# Mutating a minibinder against a Comamonas phage tail assembly chaperone-like protein

A tyrosine on a β-strand marked the binding site on the target, a phage tail assembly chaperone-like domain-containing protein from Comamonas, possibly represented here by a single domain. All structures and changes in binding described below were predicted by computation, and none was measured.

Target sequence: MKTVIRLGEACAAGRFHAVLQYMVLQDEAEALAGWIEPGCDLPEDCTSGLIYDSQSSKLIDKKRPTDPAQVFDLAACCWVMPAGAQWERVRRERDRLMSATDWRVTRAMEIGQALAPEWVAYRQALRDVPLQPDPFAIDWPAAPADESTEAPTEAQH

Starting binder, 77 residues: QLNIEGITMIMKREERINRNTGKPYYWYKADVKDENGKLLAELHGSDEKEVKEALQIVLEEAKVIRKKQLEKELKKQ

Predicted starting complex, target first:
């Protein structure tokens, strides 16, 4: 018995192909137009996740993405996070960090005081996070020091 | 199940989970055997139509192989 595979279009470099279909045929089978013999055995659990590497003549298992937002980049032969999906994650984290400081704004308004300048600056730095060029290398602003939520019984005089 | 000119195809459908989306999908496997139960081919794919189309390739191949065997046997007689 011999294995034949049918390939999708190659990556831009022409090296990697998705395997669209495969068959195991008798050794006597004639060459079939549009099908190739990969020169290796199929993995035991060969499913829809196979890539043919035309340079090595080997089959590669795509494996699972570590994150459901990842897409398979055929040219790199690996799962990658799209920049747009990464920006969505960056914006969600920014929103979470901003929301964690909203009570300080409300307290300042209730007691008739301006929000401390360091918290104003921090919140503005958070709003500016999406203006950074690379969603994979975000420079997150550091929150101002909040060393204790319970003040000493002796307030500063 | 299909039986064409003494060749039997038994197709099985397996439910699997898409690695990226988490959604279910079907995987099709067909074993193709002759009248004596000898395995002639295994067909695999995610698209039922494509697996069935591959059956035509296997049937045509099987006809060619049988024709050549019959021609060899007639020459020996």
């Amino acid at each position: 018995m011999k294995t034949v595979i049918r390939l999708g279009e190659a990556c831009a470099a022409g090296r990697f192909h998705a395997v669209l279909q495969y068959m195991v045929l008798q050794d006597e089978a004639e060459a079939l137009a549009g099908w190739i013999e990969p020169g290796c055995d199929l993995p035991e659990d060969c499913t829809s996740g196979l890539i043919y590497d035309s340079q090595s003549s080997k089959l590669i298992d795509k494996k699972r993405p570590t994150d459901p937002a990842q897409v398979f980049d055929l040219a790199a032969c690996c799962w990658v996070m799209p920049a747009g999906a990464q920006w969505e994650r960056v914006r969600r984290e920014r929103d979470r960090l901003m929301s964690a400081t909203d009570w300080r704004v409300t307290r300042a308004m209730e007691i008739g005081q301006a929000l401390a300048p360091e918290w104003v600056a921090y919140r503005q730095a958070l709003r500016d996070v999406p203006l950074q060029p690379d969603p994979f290398a975000i420079d997150w602003p550091a929150a101002p020091a909040d060393e204790s939520t319970e003040a000493p019984t002796e307030a500063q005089h | 199940q299909l039986n064409i000119e003494g060749i039997t195809m038994i197709m099985k459908r397996e439910e699997r989970i898409n690695r990226n989306t988490g959604k279910p999908y079907y995987w099709y496997k067909a074993d193709v055997k002759d009248e004596n139960g000898k395995l002639l081919a295994e067909l695999h794919g995610s698209d039922e139509k494509e697996v069935k189309e591959a059956l035509q390739i296997v049937l045509e191949e099987a006809k060619v192989i049988r024709k050549k065997q019959l021609e060899k046997e007639l020459k020996k007689q």

In the starting model, binder strand 4 paired with the target strand through backbone hydrogen bonds, from Glu42 to target Val24 and from His44 to that tyrosine, Tyr22. The binder's helix ran past target Arg6, Ala29, Glu30, Leu32 and Trp35. Each step mutated the reference, meaning the best binder so far, and was compared with it.

## 1. E42L, E50D, I57M and K68E

Binder Glu42 lay against target Val24. On the helix, Glu50 and Lys68 formed salt bridges with target Arg6 and Glu30, respectively, and Ile57 touched target Leu32 and Trp35. The combination was predicted to be deleterious, and no reliable complex emerged. Shortening one salt-bridge partner and reversing the other's charge may have contributed.

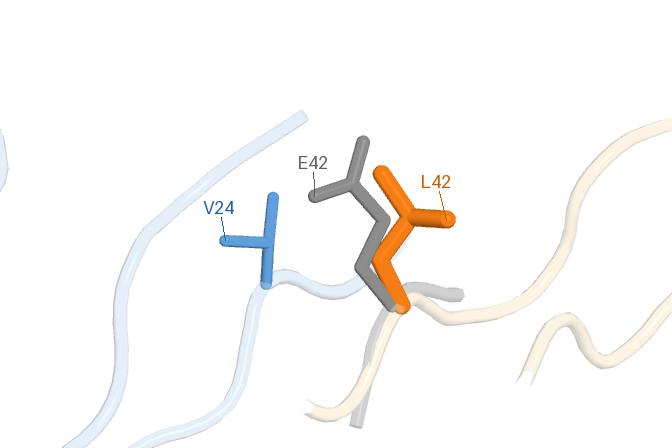
E42L beside target Val24, with the old side chain gray, the new one orange and target residues blue. Only one of the repeated predictions is pictured each time, with dashes for its possible hydrogen bonds; a bond that most other predictions lack is treated as absent in the text.

## 2. R16E, L40A and E50K

Binder Arg16, on strand 2, rested on target Thr47, Leu40 grazed the target around Val24 to Gln26, and Glu50 paired with target Arg6. The variant underperformed in silico and could not be placed with confidence. Lysine facing Arg6 could be repulsive, although that mutation was not tested alone.

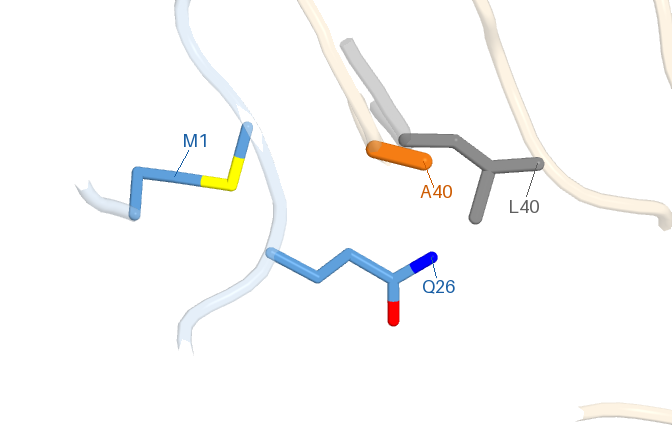
L40A, overlaid on the earlier pose, with target Met1 and Gln26.

## 3. R19K

Arg19, in a binder loop, lay against target Arg64. The predicted effect of lysine was negative, and the binding mode became uncertain. Since charge was conserved, arginine's flat guanidinium group may have mattered in this pose.

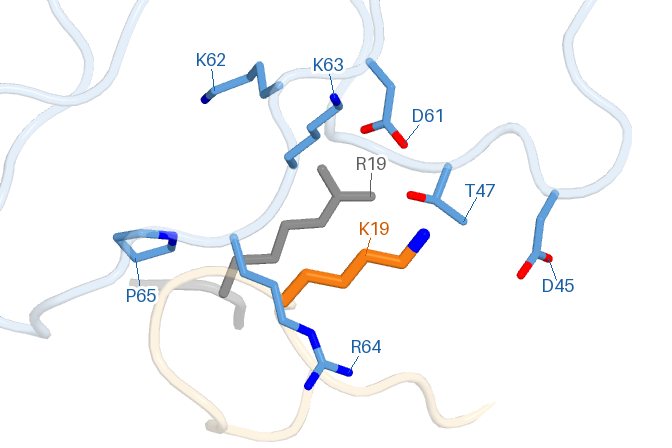
R19K, overlaid on the earlier pose, near target Thr47 and Arg64.

## 4. I65A

Ile65, on the binder helix, only brushed target Gln26 and Glu28. Alanine was inferior by the score and gave no dependable pose. Such light contacts did not readily explain the loss.

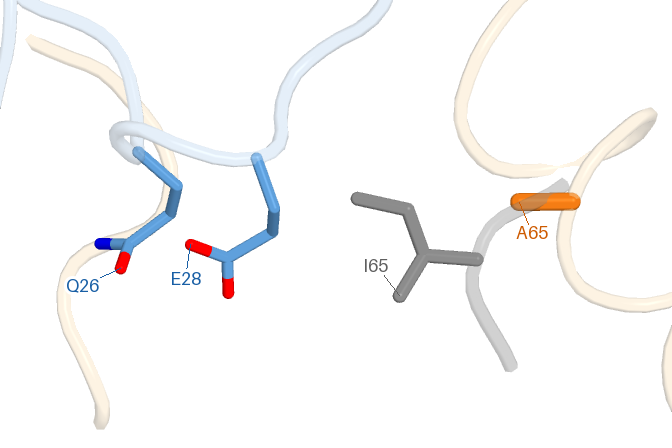
I65A with target Gln26 and Glu28.

## 5. L39F, A41G, A54P and K68G

Binder Leu39, in a loop, touched target Met1, and Lys68 paired with target Glu30. Ala41 on strand 4 sat near target Val24 and Leu25, and helical Ala54 near target Gln21 and Met23. The set was predicted to be deleterious, leaving the placement unresolved. Glycine and proline often destabilize strands and helices, which offered one possible cause.

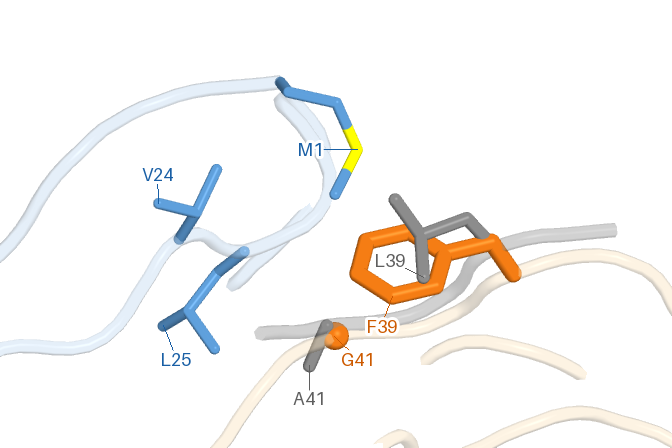
L39F and A41G, overlaid on the earlier pose, with target Met1, Val24 and Leu25.

## 6. V51L

Val51, early in the binder helix, made marginal contact with target Gln21. Leucine was predicted to be neutral and was not kept. It remained just as peripheral, although binder Val58 now touched target Met23.

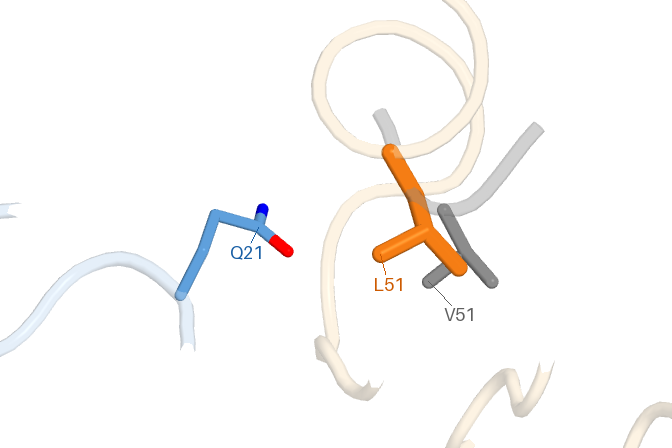
V51L beside target Gln21.

## 7. R19D, E42N and A54Q

Binder Arg19 had contacted target Arg64, Glu42 had paired with target Val24, and Ala54 had skimmed target Gln21 and Met23. Together the replacements underperformed in silico. Without a credible modelled complex, the loss could not be assigned to any one of them.

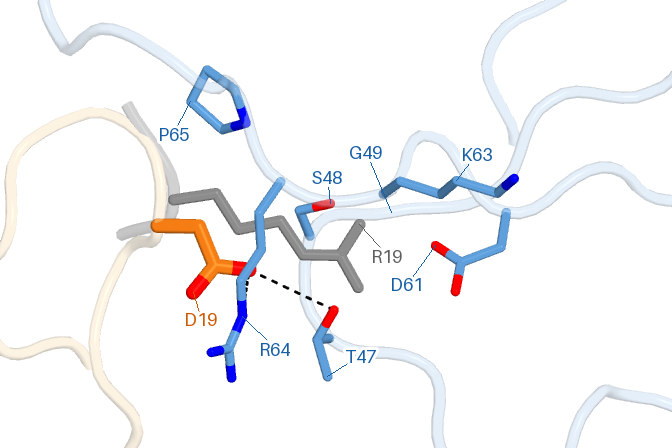
R19D near target Thr47, Lys63 and Arg64.

## 8. E61Q

Glu61, midway along the binder helix, rested on target Ala29. The predicted effect was positive, and the variant became the reference.

Gln61 kept that contact and hydrogen-bonded to the backbone of target Glu30. Binder Leu40 also gained backbone pairing with target Gln26, and Val58 met target Met23. The amide probably suited this acidic loop because it could donate a hydrogen bond while shedding glutamate's negative charge.

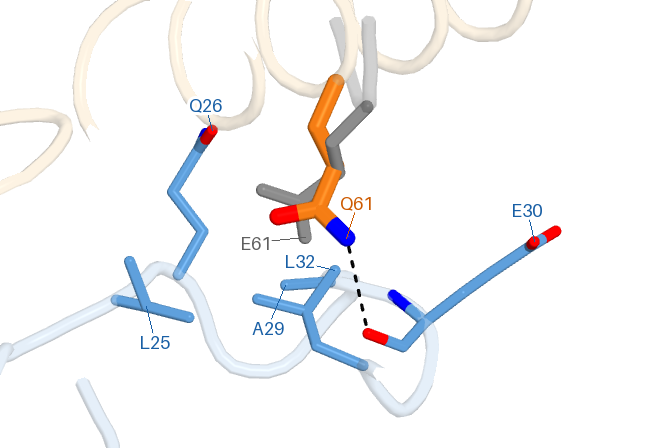
E61Q with target Gln26, Ala29, Glu30 and Leu32.

## 9. A41I

Ala41, on binder strand 4, scarcely reached target Met1, Val24 and Leu25. Isoleucine was superior by the score and was carried forward.

It packed against target Met23 and Leu25, suggesting that a larger, strand-favoring side chain filled hydrophobic space that alanine had left open. The pose shifted. Binder Leu39 traded target Met1 for a hydrogen bond to Gln26, while Val64 reached target Glu30 and Lys68 bonded to the backbone of target Glu28. Binder Arg19 left target Arg64, ending a close approach of like charges.

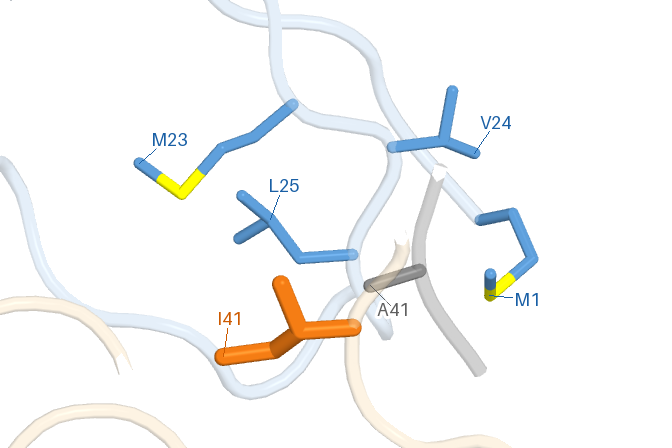
A41I with target Met1, Met23, Val24 and Leu25.

## 10. N20E

Asn20, in a binder loop, lightly touched target Ser48, Gly49, Lys63 and Arg64. Glutamate was predicted to be deleterious. It formed no lasting target contact despite the nearby positive charges. Binder Asn18, Arg19 and Tyr25 gained contacts with target Arg64, Asp45 and Thr47, respectively, so the reason for the loss was unclear.

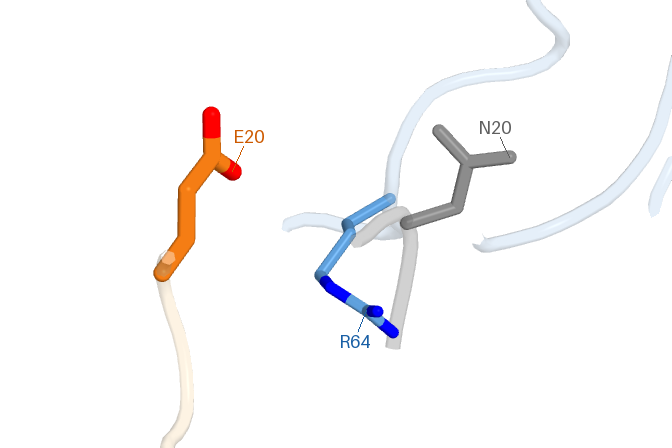
N20E near target Arg64, with the old binder overlaid on the new pose.

## 11. L59Y

Leu59, on the binder helix, had no persistent target contact. Tyrosine made no appreciable difference to the score, and the reference stood. Binder Gln61 regained contact with target Ala29, but the new ring stayed clear of the target, consistent with a position outside the interface.

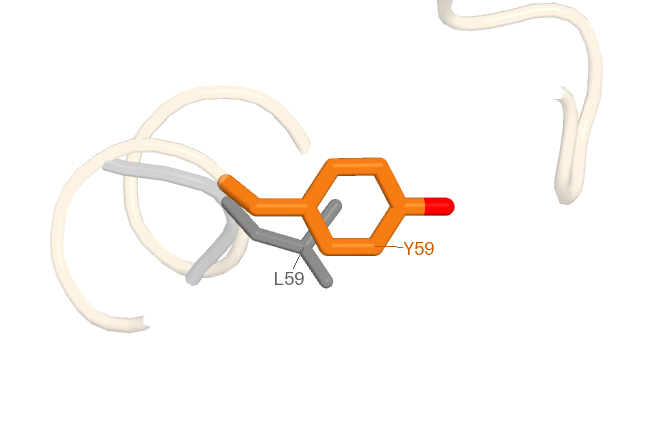
L59Y, with the old binder overlaid on the new pose and no target residue close enough to draw.

## 12. R16F, Y25W and Q69H

Binder Arg16 now only grazed target Glu44, and Tyr25, on strand 3, had no stable target contact. Gln69, on the helix, touched and hydrogen-bonded to target Glu28. The trio outperformed the reference in silico and replaced it.

Phe16 settled on target Thr47, while Trp25 hydrogen-bonded to the Thr47 backbone and lay against target Arg64. His69 kept the Glu28 bond and added contact with target Gln26. Binder Asn18, Asn20 and Thr21 engaged target Pro65, Thr66 and Asp67, respectively. The aromatic rings may have anchored this second patch, but individual contributions were not separated.

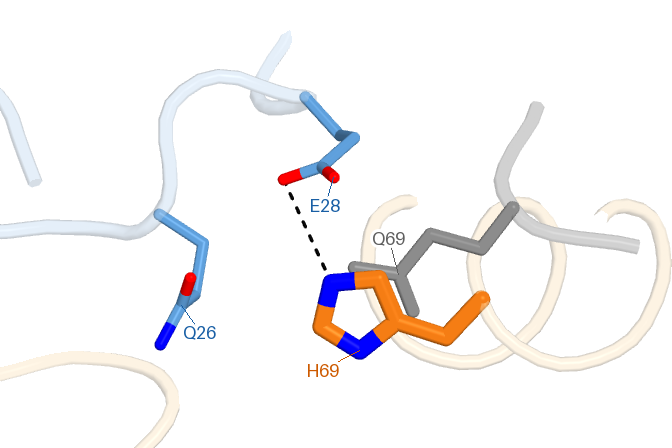
Q69H with target Gln26 and Glu28.

## 13. L40A, E42K and V58Y

Binder Leu40 and Glu42 paired through their backbones with target Gln26 and Val24, and helical Val58 lightly touched target Met23. The predicted effect was strongly negative, with no trustworthy pose. Backbone bonds need no particular side chain, so weakened strand support or crowding by tyrosine were possible explanations.

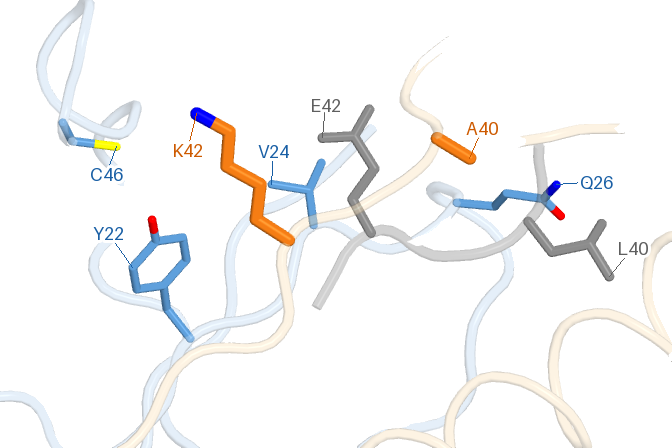
E42K and L40A with target Tyr22, Val24, Gln26 and Cys46.

## 14. S46P

Ser46, in the binder loop after strand 4, barely reached target Leu20. Proline was far inferior by the score, and the complex was no longer modelled confidently. The slight original contact did not account for this, though proline may have constrained the loop unfavorably in this sequence.

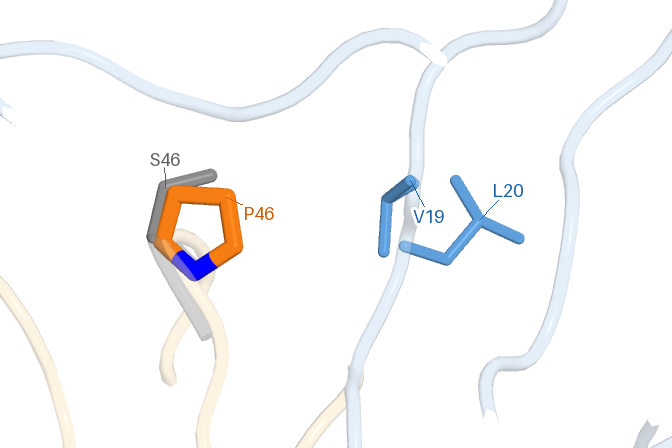
S46P with target Val19 and Leu20.

## 15. E50F

Binder Glu50 formed a salt bridge with target Arg6 and a backbone hydrogen bond with target Gln21. Phenylalanine was predicted to be strongly deleterious.

It kept the Gln21 bond and packed against that residue, but the salt bridge disappeared. The binder loop also lost its hold on target Pro65 to Asp67, with Asn20 bonding to target Gln70 instead. Added packing apparently could not replace the charge pair.

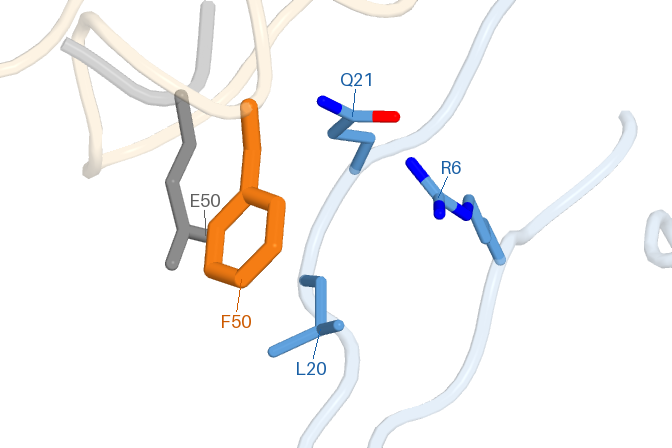
E50F with target Arg6, Leu20 and Gln21.

## 16. K68E

Binder Lys68 lay against target Glu28 and hydrogen-bonded to its backbone. Glutamate underperformed by a wide margin in silico and yielded no reliable pose. Repulsion from target Glu28 and Glu30 was a likely cause, together with the loss of a hydrogen-bond donor.

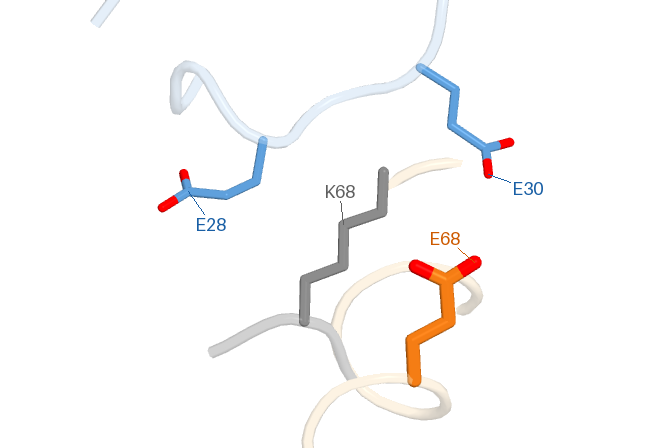
K68E, overlaid on the earlier pose, with target Glu28 and Glu30.

## 17. Q61K

Binder Gln61 bonded to the backbone of target Glu30 and touched both Glu30 and Leu32. Lysine had a large negative predicted effect, and the placement became uncertain. With glutamate and lysine both inferior to glutamine, this position seemed to suit a neutral amide better than either charge.

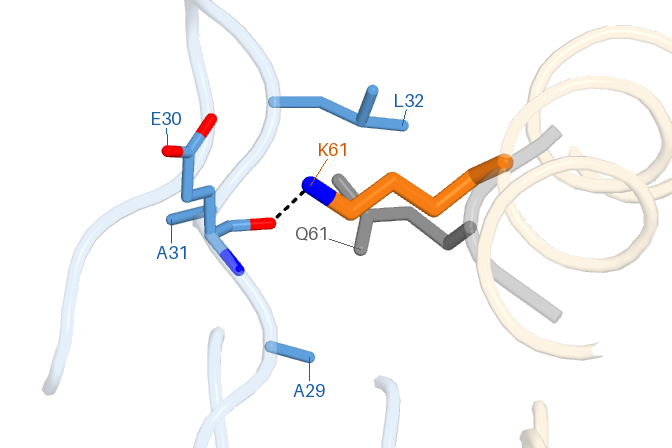
Q61K with target Ala29, Glu30, Ala31 and Leu32.

## 18. A30V, S46P, V51I and A54S

Binder Ala30, on strand 3, had no sustained target contact. Ser46 skimmed target Leu20, and Val51 and Ala54 both skimmed target Gln21. The combination was predicted to be beneficial and became the reference.

Ser54 hydrogen-bonded to Gln21, while Val30 stayed off the target and Pro46 and Ile51 remained marginal. The new bond may have helped, but no mutation could be credited individually. S46P had been strongly unfavorable alone, so its effect evidently depended on the accompanying mutations, in a way the contacts did not explain.

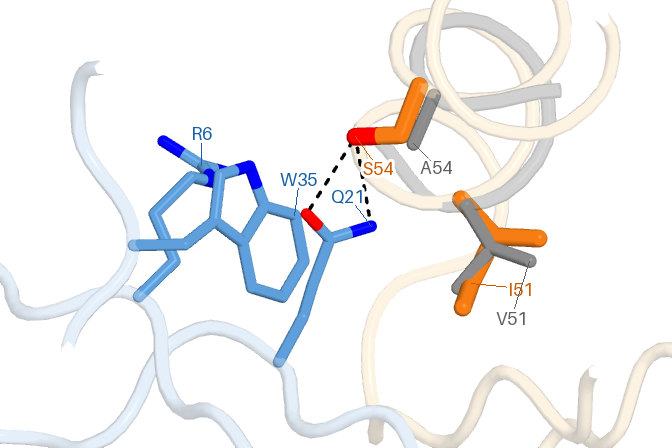
A54S and V51I with target Arg6, Gln21 and Trp35.

## The resulting design

The best design overall came from step 18 and carried R16F, Y25W, A30V, A41I, S46P, V51I, A54S, E61Q and Q69H. It was far superior to the start by the score, with a confidently predicted interface.

Final binder: QLNIEGITMIMKREEFINRNTGKPWYWYKVDVKDENGKLLIELHGPDEKEIKESLQIVLEQAKVIRKKHLEKELKKQ

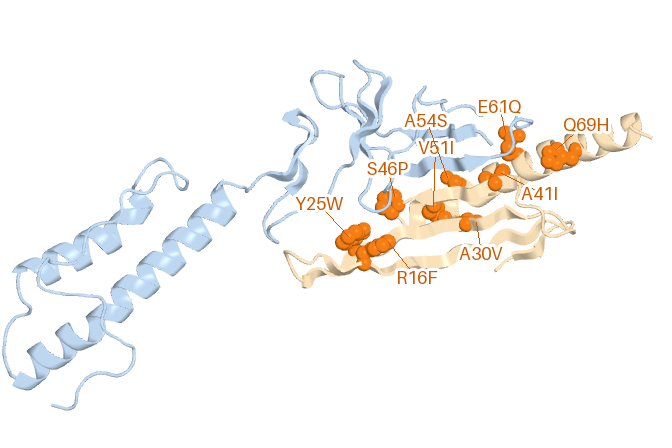
The final complex, with the target pale blue, the binder pale orange and side chains that differ from the start as orange spheres.

## What the predictions favored

The modelled interface centered on backbone pairing of binder Leu40, Glu42 and His44 with target Gln26, Val24 and Tyr22. Alongside it, the predictions favored a branched hydrophobic residue at binder position 41, against target Met23 and Leu25.

On the binder helix, they favored an acid at 50 for target Arg6, a neutral amide at 61 for the backbone of target Glu30, and lysine at 68 beside target Glu28 and Glu30. Isoleucine outperformed alanine at 65, and finally rested on target Gln26 and Ala29. Aromatic residues at binder positions 16 and 25, near target Thr47 and Arg64, histidine at 69 and serine at 54 were supported only as parts of combinations.

The predictions disfavored replacing the binder's Glu50 with an aromatic residue, placing either charge at 61, introducing an acid at 20 or 68, and putting proline at 46 without its accompanying mutations.